Redesigning a minibinder for usherin

The target is a fibronectin type-III domain of human usherin.

Target sequence: SQLAPTVHSVKSTSVELSWSEPVNPNGKIIRYEVIRRCFEGKAWGNQTIQADEKIVFTEYNTERNTFMYNDTGLQPWTQCEYKIYTWNSAGHTCSSWNVVRTLQA

Starting binder: SAARRRFRRLLRRLGRALEAQGTDDRRAERMLRRLQRRARAGGPVDEIKDLADDVITYLKAHRLTKTRAVRQLVIAIGKVLESQ

Here is the predicted structure of the unmutated complex.
Amino acid sequence: SQLAPTVHSVKSTSVELSWSEPVNPNGKIIRYEVIRRCFEGKAWGNQTIQADEKIVFTEYNTERNTFMYNDTGLQPWTQCEYKIYTWNSAGHTCSSWNVVRTLQA
Amino acid sequence: SAARRRFRRLLRRLGRALEAQGTDDRRAERMLRRLQRRARAGGPVDEIKDLADDVITYLKAHRLTKTRAVRQLVIAIGKVLESQ
């Protein structure tokens, strides 16, 4: 029930994201985690080097309907994907991935 | 199928590798057990792929791929899923 984050702005080294509270939460939400994976690799013929999934932001102020995050420090011309982990006391649910490519420098 | 049997075998190996690693993360344990149950029951391939992606993402994001054995199994699981 957690929707993927929305991409609002894409630059060469940053991506601006938003997300909303889940449609049908099961209990009190205690935090959100923004998970990012970026695929850095050769343009020609070779398999992309492994993505390094990481938590780039944790939001603890869960009393809002919508949330924003500006992800910085990205490499130009790079495919990055974002999802939201939504946590309550029982565990997490996750969104699908939203796929973006940063601009050329 | 052969791919499904290999996938289930890899999941069992991952469980053992995480235990040998000394993993102290009950959420990771519950996620993997759920994936194992769904793989045995033979549900839709897309559901199995989504659960597997969530397990792999969780393990990497929470720094639980500490040993070569765990890292190699994660890679092998990913390759089997790509072939589906």

All structures and outcomes here are computed predictions, and none has been checked by experiment.

What does Met31Ser/Asp53Phe/Thr57Leu do to the starting binder?

Prediction: The mutant is strongly deleterious, with no reliable docked arrangement. Originally, binder Met31 rests on target His92, Thr57 lies against target Trp97, and Asp53 forms salt bridges with target Arg37 and Lys83 and a hydrogen bond to Trp97. Phenylalanine cannot supply those polar interactions, though the other replacements may share the blame.

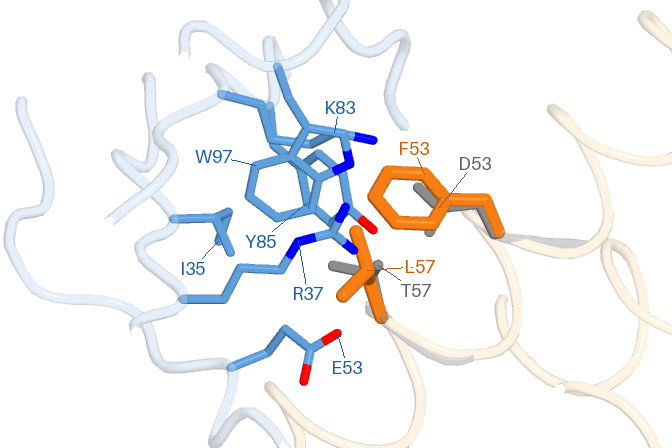
Thr57Leu/Asp53Phe overlaid on the earlier pose near target Arg37, Lys83 and Trp97, with old side chains gray, new ones orange and target residues blue. In every panel, a dashed line is a polar contact in that particular model; the discussion ignores those that don't recur across predictions.

How does the starting design respond to Met31Val/Asp54Glu?

Prediction: This pair is also highly deleterious. Binder Asp54, in helix 3, hydrogen bonds to target Tyr85 and His92. Glutamate keeps the charge but may overshoot those partners, while the short valine in helix 2 may miss the histidine that methionine reaches.

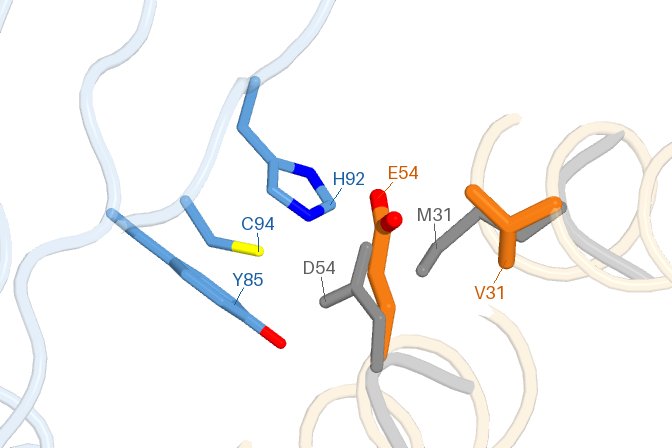
Met31Val/Asp54Glu on the earlier pose, beside target Tyr85, His92 and Cys94.

What about Arg27Leu/Tyr58Lys/Ala61Tyr?

Prediction: The effect is severely deleterious. Binder Arg27, in helix 2, hydrogen bonds to target His92, which a leucine side chain cannot do. In helix 3, Tyr58 gives up the ring that lies against target Trp87 and His92, while position 61 gains considerable bulk. Any of these could matter.

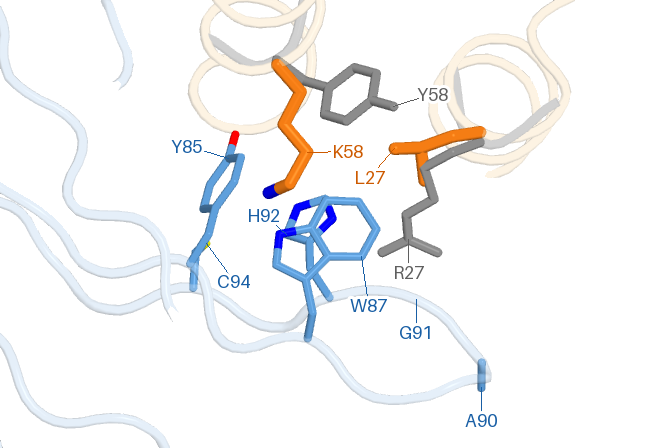
Arg27Leu/Tyr58Lys on the earlier pose, near target Tyr85, Trp87 and His92.

How does Ala61Ile/Val74Leu/Ile75Val compare with the start?

Prediction: It is beneficial and becomes the best design so far. Binder Ala61 only grazes the target, whereas isoleucine settles against target Ile35, Lys54, Ile55 and Tyr85. In helix 4, Leu74 brushes target Ile49 and Val75 keeps the contact with target Gln50. Filling the largely hydrophobic patch opposite position 61 is the likeliest explanation, although that replacement is not tested alone.

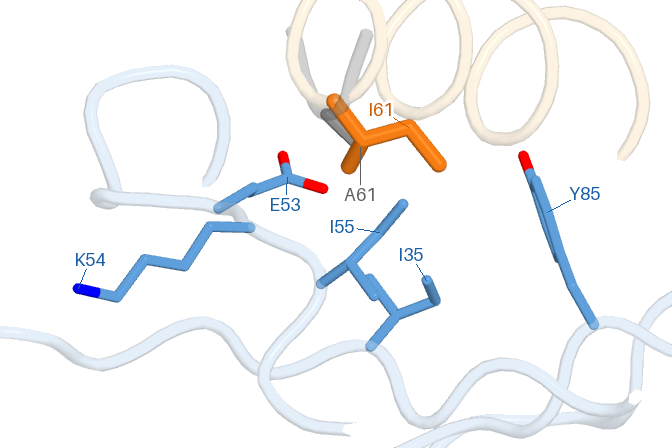
Ala61Ile among target Ile35, Lys54, Ile55 and Tyr85.

What happens when Met31Gly/Lys79Tyr is added?

Prediction: The addition is strongly deleterious, and the binder can no longer be placed with confidence. Binder Lys79, in helix 4, has no lasting target contact, so suspicion falls on glycine, which removes the side chain resting on target His92 and may loosen helix 2.

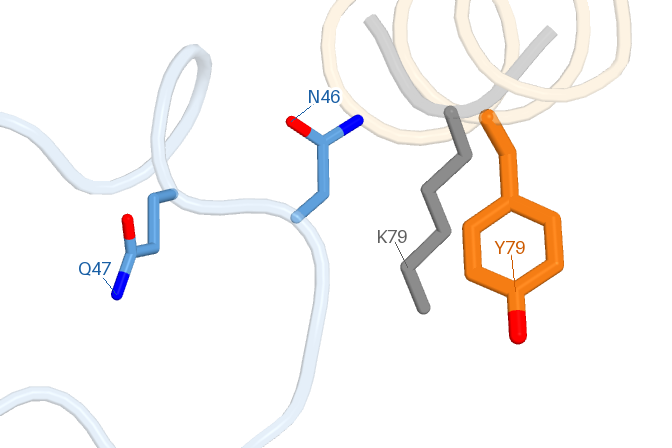
Lys79Tyr with target Asn46 and Gln47.

And Arg27Glu/Ile56Val/Ile61Ala?

Prediction: This mutant is beneficial, and all three replacements carry forward. Despite its reversed charge, binder Glu27 keeps arginine's packing against target Trp87, Gly91 and His92 and its hydrogen bonding to that histidine. Val56 loses touch with target Ile49, and Ala61 retains only target Ile35 and Lys54. Meanwhile, binder Thr57 gains packing against target Trp97, and Tyr58 against target Tyr85. These mixed changes do not clearly explain the gain.

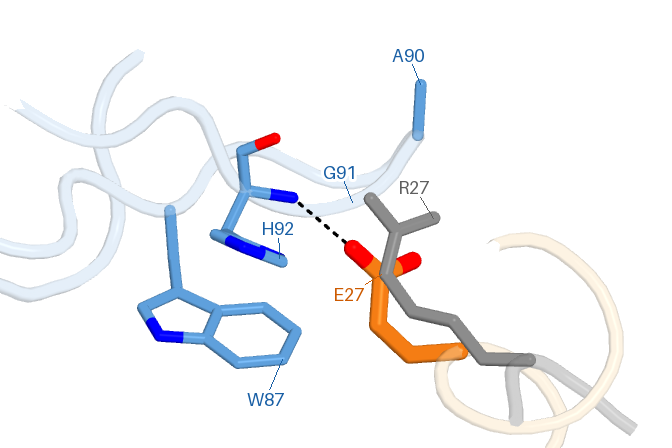
Arg27Glu beside target Trp87, Gly91 and His92.

From this design, what does Glu27Arg/Asp53Gly/Thr65Leu do?

Prediction: It has a large deleterious effect. Glycine strips away binder Asp53's salt bridge to target Arg37 and may destabilize helix 3. Arginine displaces the glutamate bonded to target His92, while binder Thr65 is a loop residue with no regular partner on the target. The first two are the likelier causes.

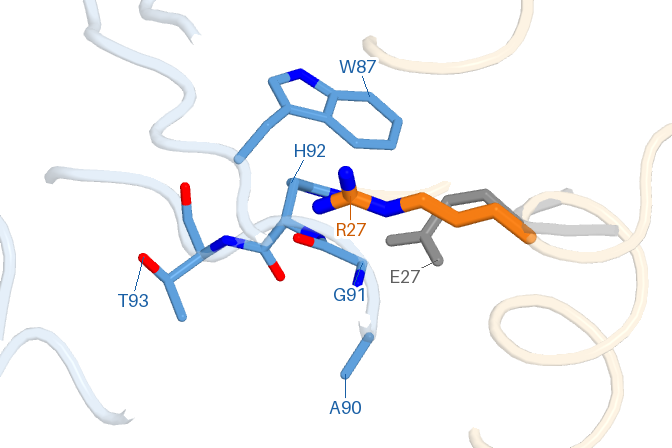
Glu27Arg on the earlier pose, near target Trp87, His92 and Thr93.

What if the combination is Glu19Val/Glu27Arg/Leu73Ala?

Prediction: Again the result is highly deleterious. Of these binder positions, only 27 steadily touches the target, which suggests that glutamate suits the His92 site better here. Yet arginine makes similar contacts in earlier designs, and the other replacements could disturb helices 1 and 4.

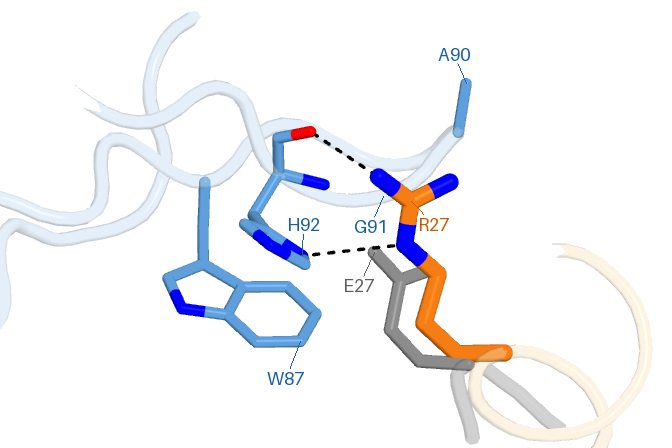
Glu27Arg with target Trp87, Ala90, Gly91 and His92.

How does Ala61Phe/Glu82Leu fare?

Prediction: The pair is severely deleterious. Binder Ala61 sits against target Ile35 and Lys54, while Glu82, in helix 4, merely skims target Gln47. Since isoleucine fits at 61 in an earlier design, the trouble may be the size and rigidity of an aromatic ring.

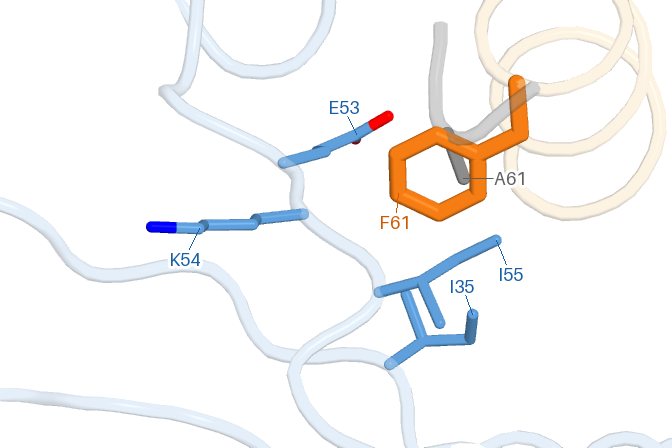
Ala61Phe beside target Ile35, Glu53, Lys54 and Ile55.

What comes of Asp53Glu/Thr57Ser/Ala61Glu?

Prediction: These helix 3 replacements are strongly deleterious together. Binder Glu61 would bring a negative charge near target Ile35 and Glu53, and Ser57 lacks the methyl group of a threonine that touches target Glu53 and Trp97. Lengthening binder Asp53 may also misalign its salt bridge to target Arg37.

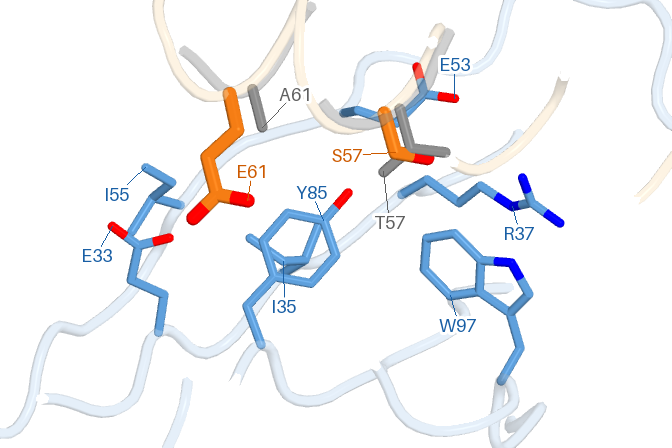
Thr57Ser/Ala61Glu on the earlier pose, near target Ile35, Glu53 and Trp97.

Where does Glu27Arg/Asp46Ser lead?

Prediction: This mutant is highly deleterious too. Binder Asp46, in helix 3, makes no persistent target contact, so the loss of Glu27 beside target His92 is again the suspect. Its recurrence with different companions strengthens that inference without proving it.

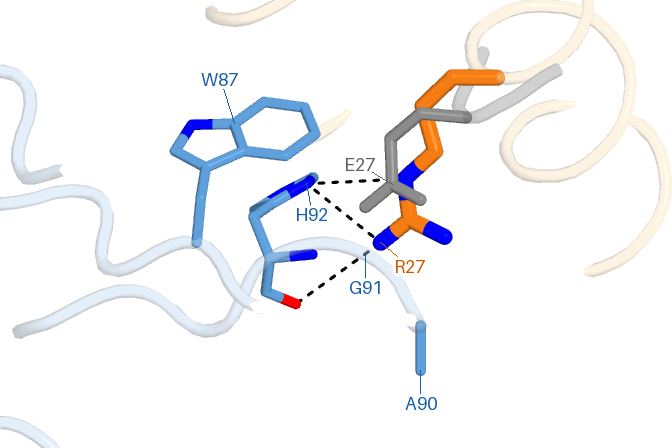
Glu27Arg next to target Trp87, Gly91 and His92.

What is the effect of Glu27Lys/Lys60Arg?

Prediction: It is deleterious by a wide margin. Unlike glutamate, a lysine side chain cannot accept hydrogen bonds, which may matter beside target His92. Binder Lys60, in helix 3, forms a salt bridge with target Glu53, and arginine keeps the charge but alters the geometry. With no dependable complex to inspect, the cause stays open.

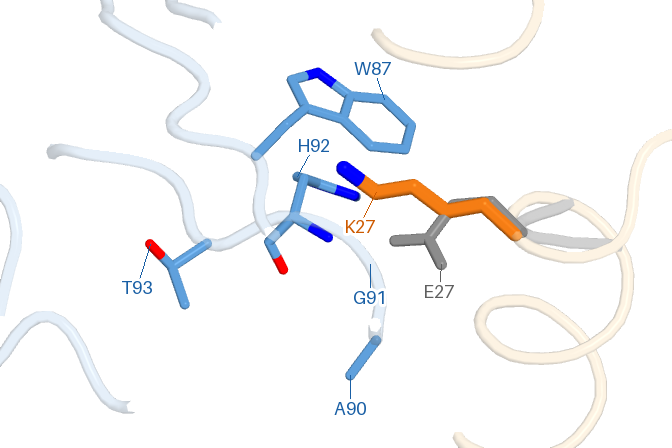
Glu27Lys on the earlier pose, beside target Trp87, Gly91 and His92.

How about Glu27Tyr/Ala61Ile?

Prediction: The pair is beneficial, giving a new best design so far. Binder Tyr27 preserves the packing against target Trp87, Gly91 and His92 and the hydrogen bonds to the histidine. Ile61 extends alanine's contacts to target Glu53, Ile55 and Tyr85. Elsewhere, binder Arg30 gains a hydrogen bond to the backbone of target Ala90, and Asp53 regains its salt bridge to target Lys83, although Tyr58 loses target Tyr85. Fuller packing with the bonds to His92 intact plausibly explains the gain, but neither replacement can claim it alone.

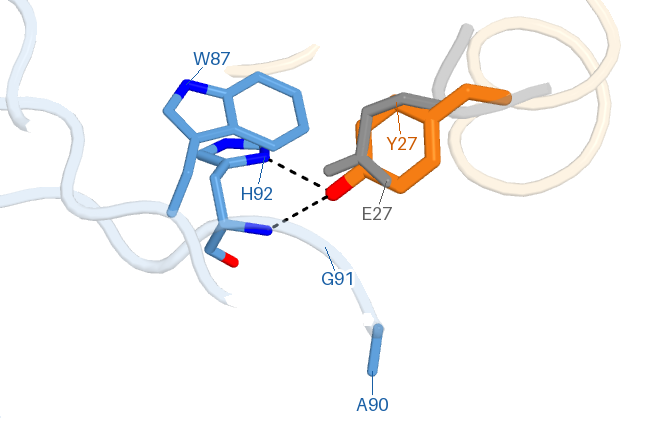
Glu27Tyr with target Trp87, Ala90, Gly91 and His92.

On this background, what does Met31Arg/Asp53Leu/Lys60Ala do?

Prediction: The outcome is severely deleterious. Leucine cannot keep binder Asp53's salt bridges to target Arg37 and Lys83, nor can alanine keep Lys60's to target Glu53. Losing that charge pairing probably hurts, as may placing a charge where methionine meets target His92.

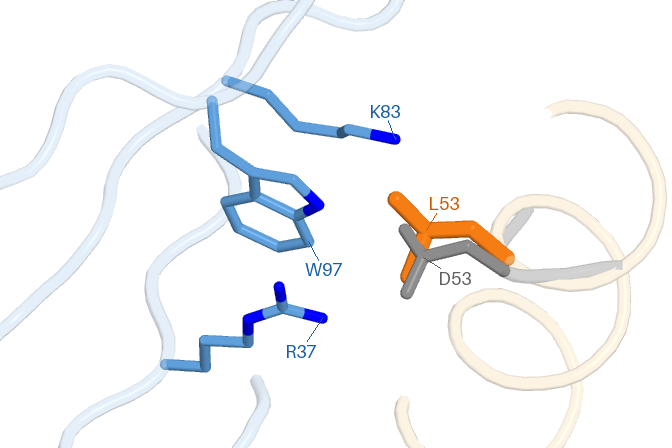
Asp53Leu on the earlier pose, near target Arg37, Lys83 and Trp97.

And Met31Phe/Asp53Phe/Lys60Leu, at the same positions?

Prediction: This set is likewise strongly deleterious, leaving no convincing complex. The same salt bridges are forfeited, and a rigid ring replaces the flexible methionine at target His92. Hydrophobic bulk seems a poor substitute for matched charges.

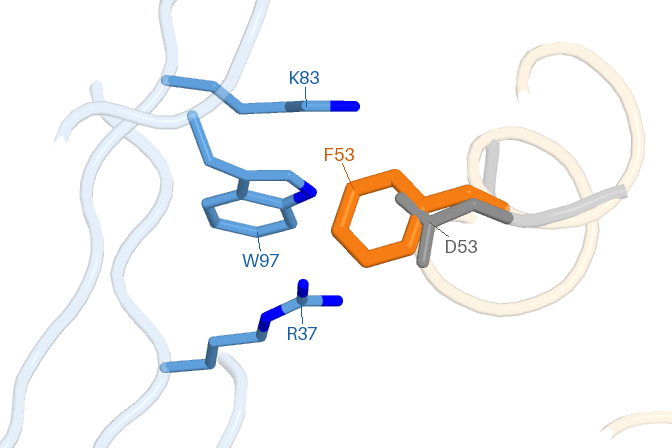
Asp53Phe on the earlier pose, with target Arg37, Lys83 and Trp97.

What follows from Tyr58Ala/Ile61Phe?

Prediction: A large deleterious change results. Alanine removes the binder ring lying against target Trp87, and phenylalanine may crowd the patch around target Ile35, Ile55 and Tyr85 that isoleucine fills. Crowding would fit the earlier aromatic replacements at 61.

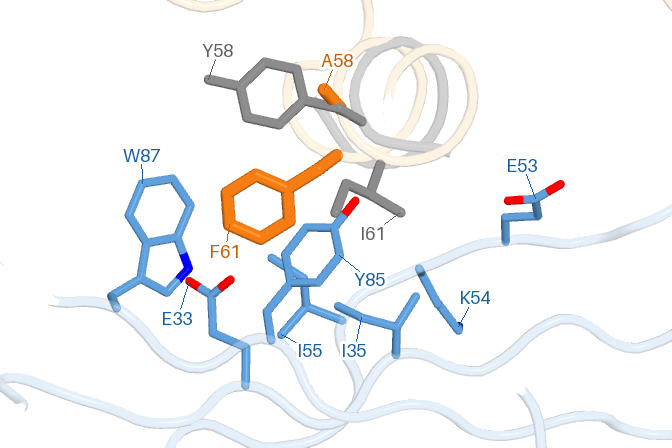
Tyr58Ala/Ile61Phe on the earlier pose, near target Ile35, Ile55, Tyr85 and Trp87.

How does Tyr27Arg/Asp53Gly/Ile61Ala turn out?

Prediction: The mutant is highly deleterious. Binder Ala61 offers less surface to target Ile55 and Tyr85, but it also appears in a beneficial mutant. More probable causes are the loss of Asp53's salt bridges and the exchange of tyrosine for arginine beside target His92.

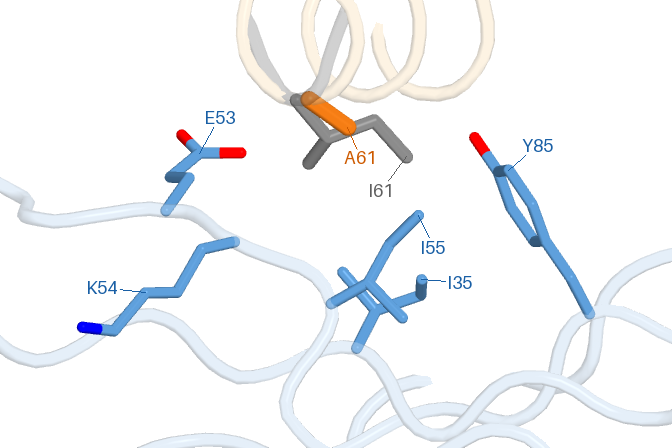
Ile61Ala on the earlier pose, among target Ile35, Lys54, Ile55 and Tyr85.

What does Tyr27Phe/Lys60Tyr change?

Prediction: It is strongly deleterious, although the binder still docks. Lacking the hydroxyl, binder Phe27 touches target Gly91 and His92 but loses the hydrogen bonds and the contact with Trp87. Binder Tyr60 still leans on target Glu53, without a salt bridge. Packing alone appears insufficient at one or both positions.

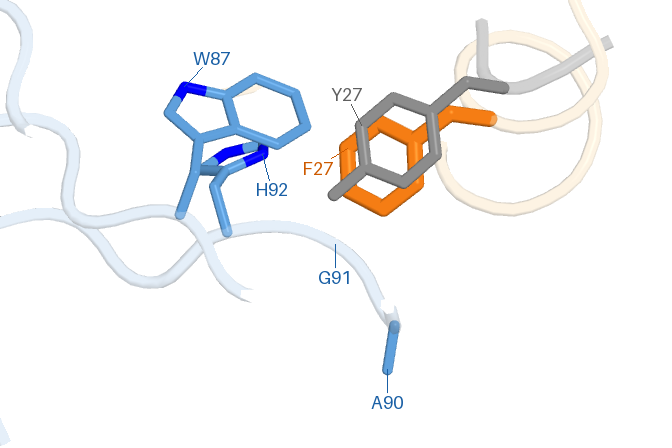
Tyr27Phe beside target Trp87, Gly91 and His92.

The best design overall is the one produced by Glu27Tyr/Ala61Ile. It differs from the start by Arg27Tyr/Ile56Val/Ala61Ile/Val74Leu/Ile75Val, a set predicted to be strongly beneficial, and its interface is modelled with confidence.

Final binder: SAARRRFRRLLRRLGRALEAQGTDDRYAERMLRRLQRRARAGGPVDEIKDLADDVVTYLKIHRLTKTRAVRQLLVAIGKVLESQ

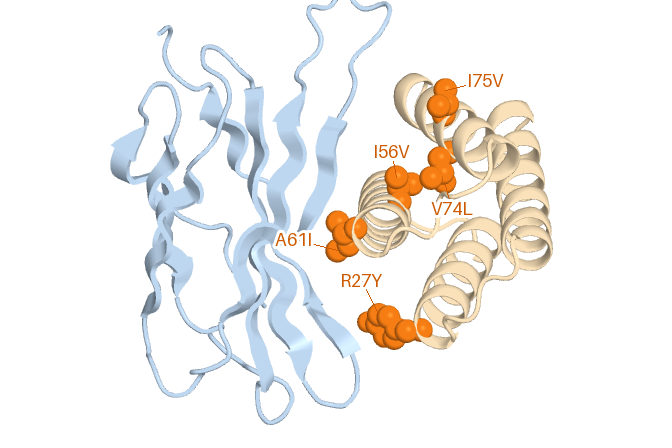
The final complex, with the target pale blue, the binder pale orange and side chains that differ from the start as orange spheres.

For this target, the predictions favor an interface carried by binder helices 2 and 3. In helix 2, position 27 does best with tyrosine or glutamate, which both pack near target Trp87 and hydrogen bond to target His92. Flexible Met31 rests on the same histidine, and Arg30 reaches the backbone of target Ala90.

In helix 3, they favor matched charges and polar partners: Asp53 facing target Arg37 and Lys83, Asp54 facing target Lys83, Tyr85 and His92, and Lys60 facing target Glu53. Between these, Thr57 and aromatic Tyr58 cover target Trp97 and Trp87 respectively. Position 61 suits an aliphatic side chain, with isoleucine filling the patch around target Ile35 more fully than alanine.

Because every mutant combines replacements, the warnings are inferences. The predictions argue against aromatic or acidic residues at binder position 61, against bringing a positive charge back to 27 or making it purely hydrophobic, and against replacing Met31, Tyr58 or the charged side chains at 53, 54 and 60, even with others of the same charge.